# Design review: a minibinder against a Roadblock/LC7 family protein

The target was a Roadblock/LC7 family protein from Nitrososphaerota.

Target sequence: MKLMTAESELLAKEIFDADPQIVHLGLIDLEGNVLLDQSSAASEPTEPDEDRIAFYHQLDVRRHAREHLDEAYGQTDYVHIIREKMQQVILYLPKITVYLTLEKSMTPDEVKAATQKIKFLDSDIMKSGV

Starting binder sequence: LSENMSIEEFRKAATSLKKELEDFVEENAGNDKKESLKRLAEAMIRSLDFILEVFGNSEKGKRLFFQMLAAVYN

All structures were predicted, and every outcome came from comparing computed interfaces rather than from measurement.

## 1. L40Q and R46Y

The mutant carrying L40Q and R46Y, both in binder helix 2, underperformed the starting sequence by a wide margin in silico. L40 had packed against target H64 and A65, while R46 had formed a salt bridge with target D60 and a hydrogen bond to the backbone of target E31. The mutant could not be placed reliably, so losing either the hydrophobic packing or the charge pair may have been responsible.

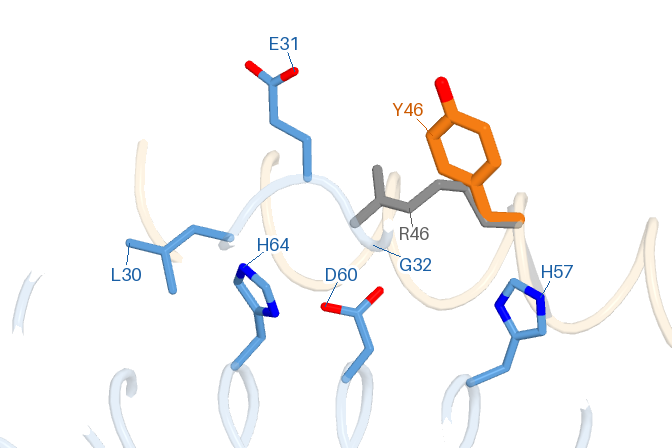
R46Y overlaid on the parent pose near target E31, D60 and H64, with the old side chain gray, the new one orange and target residues blue. These views use one predicted model apiece and draw its polar contacts as dashes; a bond that most other predictions lack is treated as absent in the text.

## 2. R46H and N74Y

With R46H and N74Y, the modelled interaction got weaker, and the parent sequence was kept. Histidine is shorter than arginine and mostly neutral, making it an unlikely replacement in the salt bridge to target D60. The binder's terminal N74 had hydrogen-bonded to target R66 through its backbone. No dependable pose emerged to show what either new residue did.

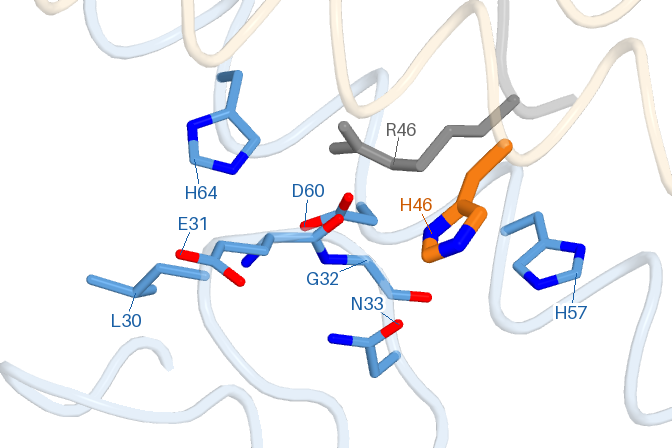
R46H beside target E31, G32 and D60.

## 3. S47V and N74D

Combining S47V with N74D made the modelled interaction far weaker, and both were discarded. S47, in helix 2, had only grazed target H57 and V61, and a branched valine may have fitted poorly there. N74D added negative charge where the binder had met target R66. The mutant's placement was uncertain, and the old contacts did not explain so large a loss.

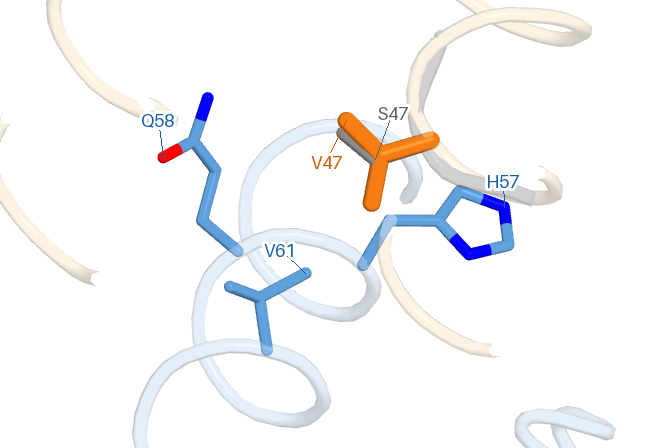
S47V with target H57, Q58 and V61.

## 4. A43N and Q67Y

The A43N and Q67Y mutant heavily underperformed the parent sequence in silico. A43, in helix 2, had nestled against target D60, V61 and H64, and Q67, in helix 3, had hydrogen-bonded to target Q58. No reliable complex was predicted. Crowding at position 43 was a plausible cause, although the tyrosine could also have contributed.

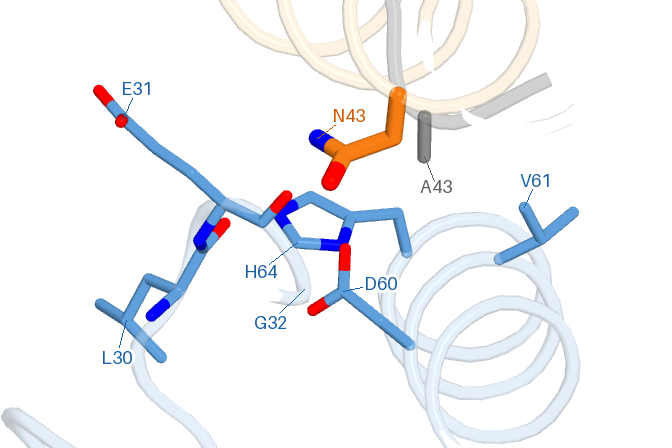
A43N facing target D60, V61 and H64.

## 5. F50H and V72A

With F50H and V72A, the modelled interaction got stronger, and this mutant became the parent sequence. In helix 2, H50 preserved the phenylalanine's packing against target I53, A54 and H57, and added packing and a hydrogen bond with target E50. In helix 3, A72 brushed target V61 and A65 as lightly as valine had, but neighbouring A71 gained contact with target V61. Either the polar ring or a closer fit of helix 3 could have helped.

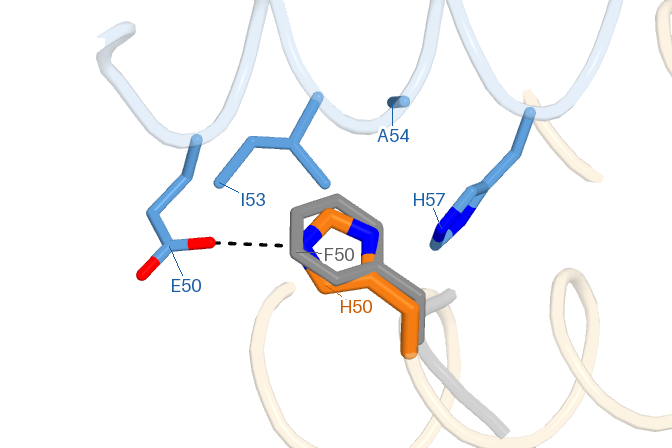
F50H among target E50, I53, A54 and H57.

## 6. S2N, E53K, Y73Q and N74H

The mutant combining S2N, E53K, Y73Q and N74H outperformed the parent sequence in silico and replaced it. Binder positions 2, 53 and 73 had no consistent target contact before or after. N74 had by now only skimmed target R62 and R66, and H74 extended that faint contact to target A65 and L69. These small differences did not clearly account for the gain.

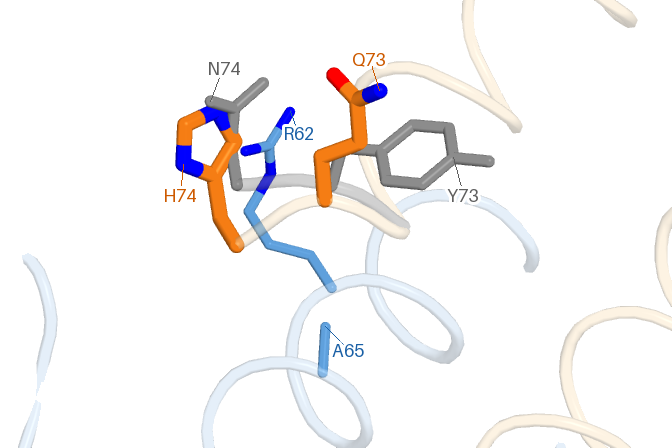
N74H and Y73Q near target R62 and A65.

## 7. R39T and M68Y

R39T together with M68Y left the modelled interaction much weaker, and neither was retained. T39 still met target H64, and Y68, in helix 3, still lay against target V61. Elsewhere, binder A43 lost its packing with target D60, and binder Q67 its hydrogen bond to target Q58. A rigid ring in place of flexible methionine may have shifted the helices, though the shortened side chain at 39 could also have mattered.

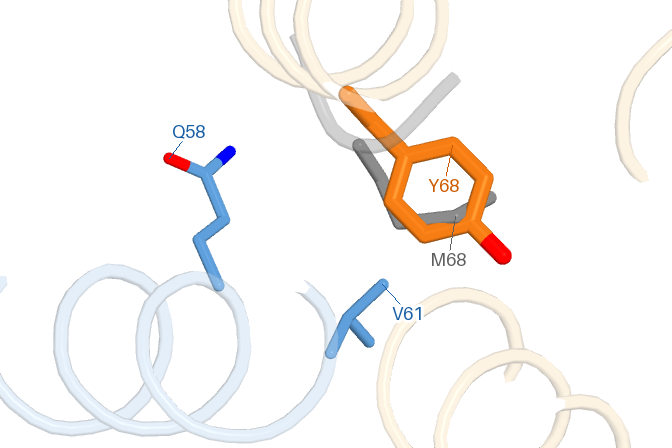
M68Y next to target Q58 and V61.

## 8. A43L and K60I

In silico, the A43L and K60I mutant greatly underperformed the parent sequence. A43 had sat against target D60 and V61, where leucine would need considerably more room. Binder K60, in helix 3, had formed a salt bridge with target D51, which isoleucine cannot do. With no trustworthy pose for the mutant, crowding and lost charge pairing both remained possible explanations.

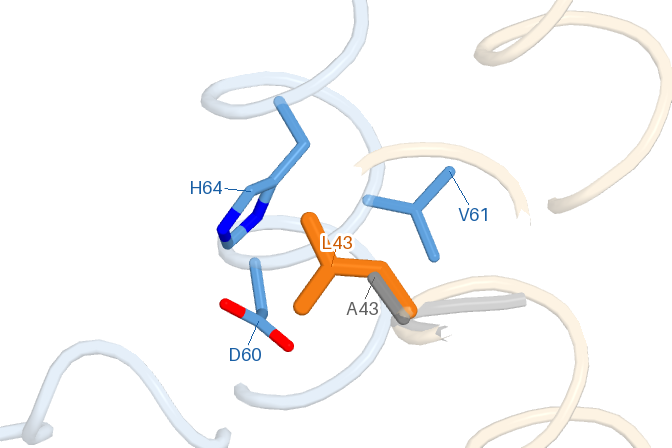
A43L overlaid on the parent pose, with target D60, V61 and H64.

## 9. L40N and H50M

The substitutions L40N and H50M weakened the modelled interaction sharply and were dropped. N40 stayed against target H64 and A65, but offered a polar amide in place of a hydrocarbon. M50 kept contact with target A54 and H57 while losing target I53 and E50, including the hydrogen bond. Although binder R46 gained contact with target G32, binder M44 and M68 both came away from target V61, suggesting a loosened hydrophobic centre.

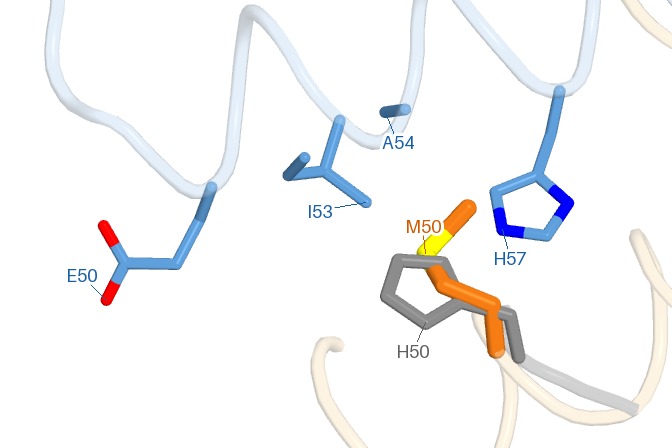
H50M with target E50, I53, A54 and H57.

## 10. R39L and R46W

Introducing R39L and R46W gave a mutant that underperformed severely in silico, so the parent sequence stood. R39 had rested against target H64, and R46 had linked target D60 with the backbone of target E31. The new complex was too uncertain to interpret. Tyrosine, histidine and tryptophan at 46 had now each accompanied a loss, which pointed to a need for arginine's reach and charge, though none was tested alone.

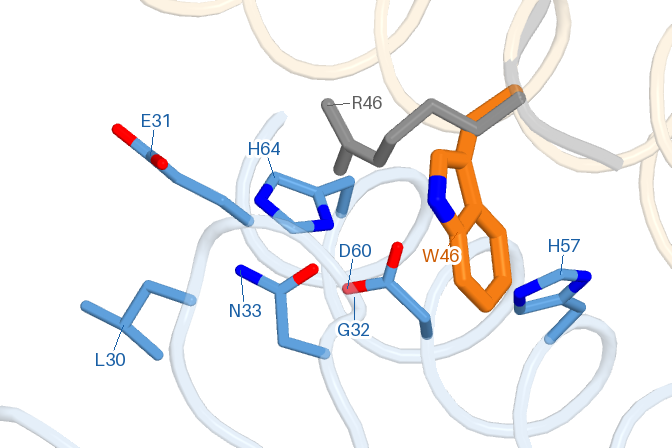
R46W overlaid on the parent pose near target E31, G32 and D60.

## 11. N2S, S47A, H50F and A72V

The modelled interaction got weaker when S47A was combined with the reversions N2S, H50F and A72V, and the set was not kept. A47 packed against target H57, which serine had only grazed. F50 retained the ring's packing but lacked the hydrogen bond to target E50. Position 2 stayed out of contact, and V72 remained marginal to target V61 and A65. The missing bond was the most visible loss, but the extra bulk at 72 could equally have mattered.

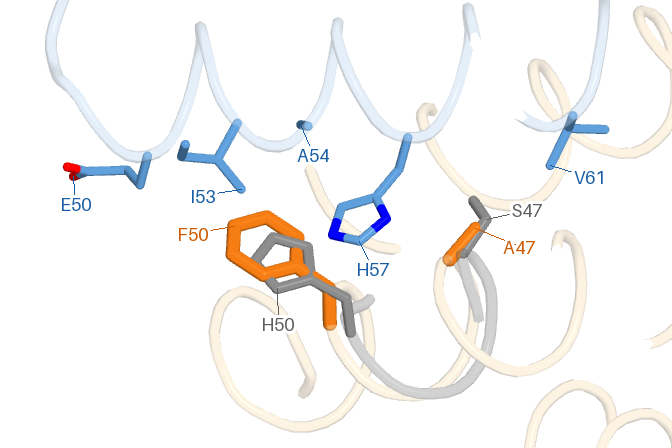
H50F and S47A beside target E50, I53, H57 and V61.

## 12. A71R and A72S

A71R and A72S, both in helix 3, left the modelled interaction essentially unchanged and were not carried forward. R71 kept alanine's contact with target R62 and added packing and a hydrogen bond with target Q58, a gain perhaps offset by repulsion between the two arginines. Target Q58 also exchanged its hydrogen bond with binder Q67 for one with the backbone of binder L64. S72 remained peripheral.

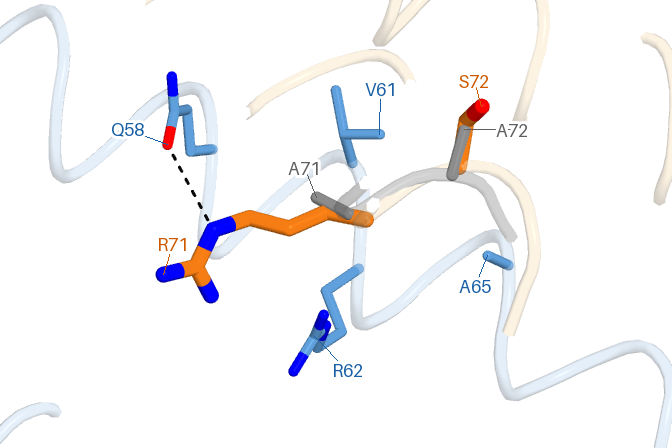
A71R and A72S with target Q58, V61, R62 and A65.

## 13. F55D and A71K

The mutant bearing F55D and A71K underperformed the parent sequence by a large margin in silico. F55, in helix 2, had packed against target E50, whereas D55 made no lasting contact. K71 lay against target Q58 and R62. Since arginine had been tolerated at 71, the likelier cause was the aspartate, which removed an aromatic surface and brought negative charge toward a target glutamate.

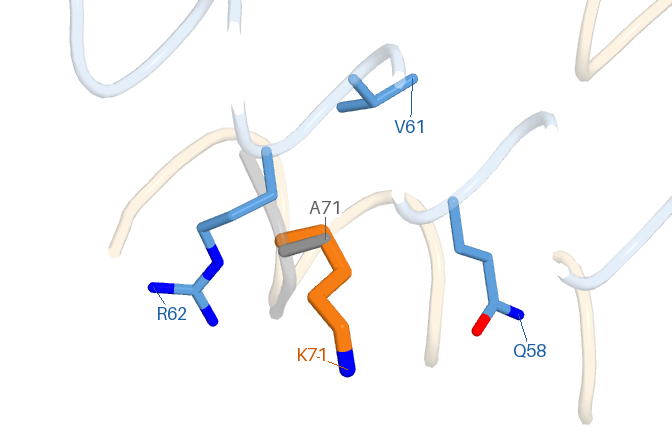
A71K near target Q58, V61 and R62.

## 14. M5I and E42R

M5I and E42R made the modelled interaction stronger, and both entered the parent sequence. Neither position 5, in a loop, nor position 42, in helix 2, touched the target consistently before or after, so direct contacts offered no explanation. An effect on the binder's own fold or overall charge was conceivable.

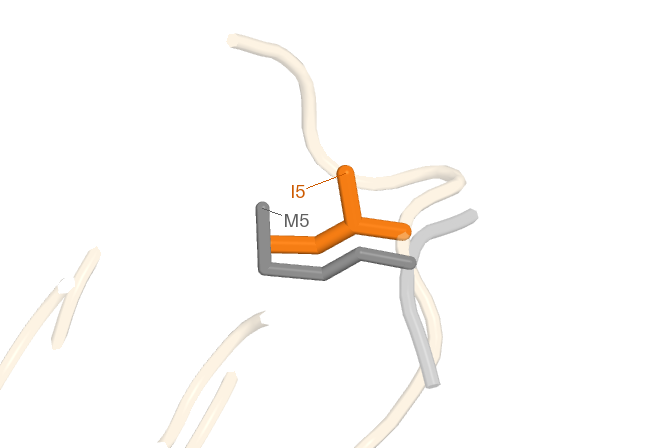
M5I, with no target residue near enough to be drawn.

## 15. S47A and H50F

The S47A and H50F mutant performed about as well as the parent sequence in silico and was not adopted. Again A47 packed against target H57, and F50 kept its packing without the hydrogen bond to target E50. That bond therefore seemed dispensable, or else alanine compensated for it. The comparison cast suspicion on A72V or N2S in mutant 11, although the parent sequence had changed in between.

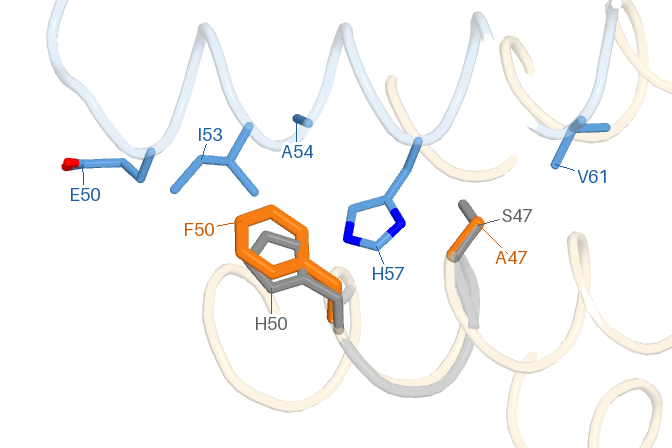
H50F and S47A facing target E50, A54, H57 and V61.

## 16. L40F and A70L

With L40F and A70L, the binder underperformed in silico, and the parent sequence was retained. F40 met target H64 and A65 as leucine had, and binder A43 gained contact with target H64. In helix 3, L70 lost alanine's glancing contact with target R62. The contacts gave no clear cause, though an aromatic ring may have suited position 40 less well than leucine.

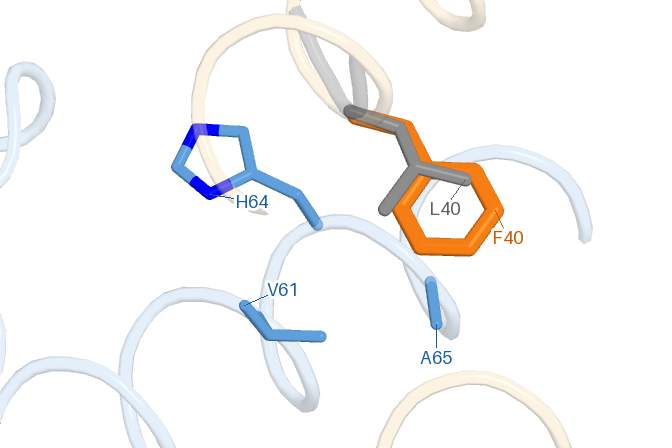
L40F beside target V61, H64 and A65.

## 17. Q67N and A70R

The modelled interaction held steady with Q67N and A70R, and the parent sequence stayed in place. The shorter N67 scarcely reached target Q58 and lost the hydrogen bond, while R70 made no regular target contact. As in mutant 12, the backbone of binder L64 bonded to target Q58 instead, possibly making up the difference.

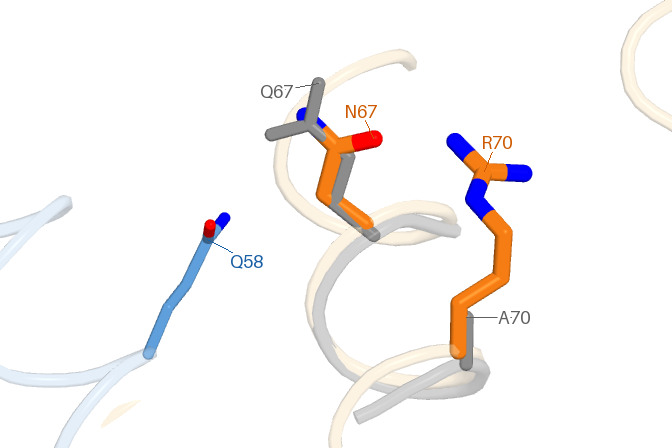
Q67N and A70R with target Q58.

## 18. A43L, F55V, L64Y and A71L

Together, A43L, F55V, L64Y and A71L made the modelled interaction far weaker. L43 additionally reached target E31, Y64 added a hydrogen bond to target D51, and L71 added packing with target Q58, while V55 nearly lost target E50. Binder S36 and R42 gained polar contacts with target H64 and E31, respectively. However, binder R39, L40 and M44 lost their respective packing with target H64, A65 and V61. The added bulk may have levered helix 2 out of position, at a cost the new contacts could not repay.

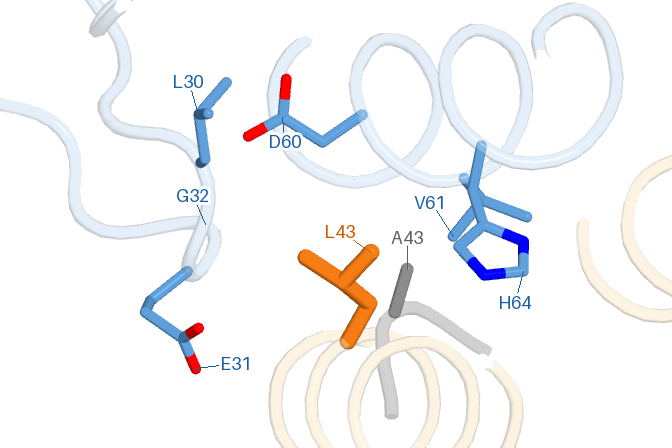
A43L among target E31, D60, V61 and H64.

## The best design and what the predictions favored

Mutant 14 was the best design and far outperformed the starting sequence in silico. It carried S2N, M5I, E42R, F50H, E53K, V72A, Y73Q and N74H.

Final sequence: LNENISIEEFRKAATSLKKELEDFVEENAGNDKKESLKRLARAMIRSLDHILKVFGNSEKGKRLFFQMLAAAQH

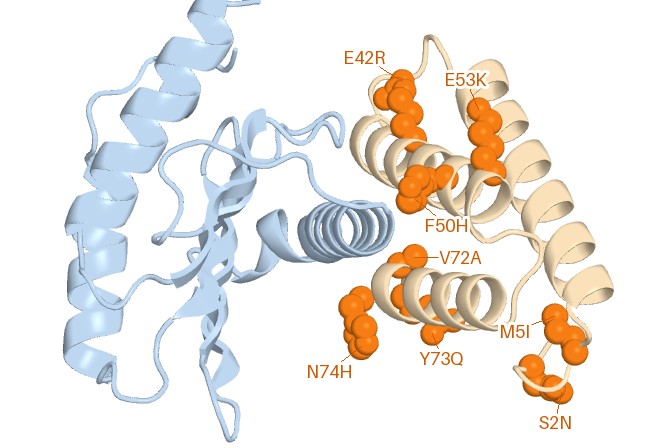
The final complex, with the target pale blue, the binder pale orange and side chains that differ from the start as orange spheres.

Its interface was predicted with confidence and included a salt bridge from binder R39 to target E67 and a backbone hydrogen bond between binder H74 and target H68. Most retained substitutions lay at or beyond the edge of the interface, and none was tested alone.

The predictions favored a closely fitted hydrophobic centre over target V61, H64 and A65, formed by leucine at binder position 40, a small alanine at 43 and methionines at 44 and 68. Around it they favored long, positive side chains, with binder R39, R46 and K60 facing target E67, D60 and D51. Toward target E50, I53, A54 and H57, the preferred binder surface was a ring at 50, either histidine or phenylalanine paired with A47, supported by hydrophobic V54, F55 and L64. Binder positions 67, 70 and 71 tolerated some polar or charged replacements, and a small residue appeared suitable at 72.

The computed losses argued against enlarging binder position 43, exchanging R46 for a ring, making position 40 polar or aromatic, and shrinking F55 or making it acidic. Above all, they argued against trading the central packing on target V61 for extra contacts elsewhere.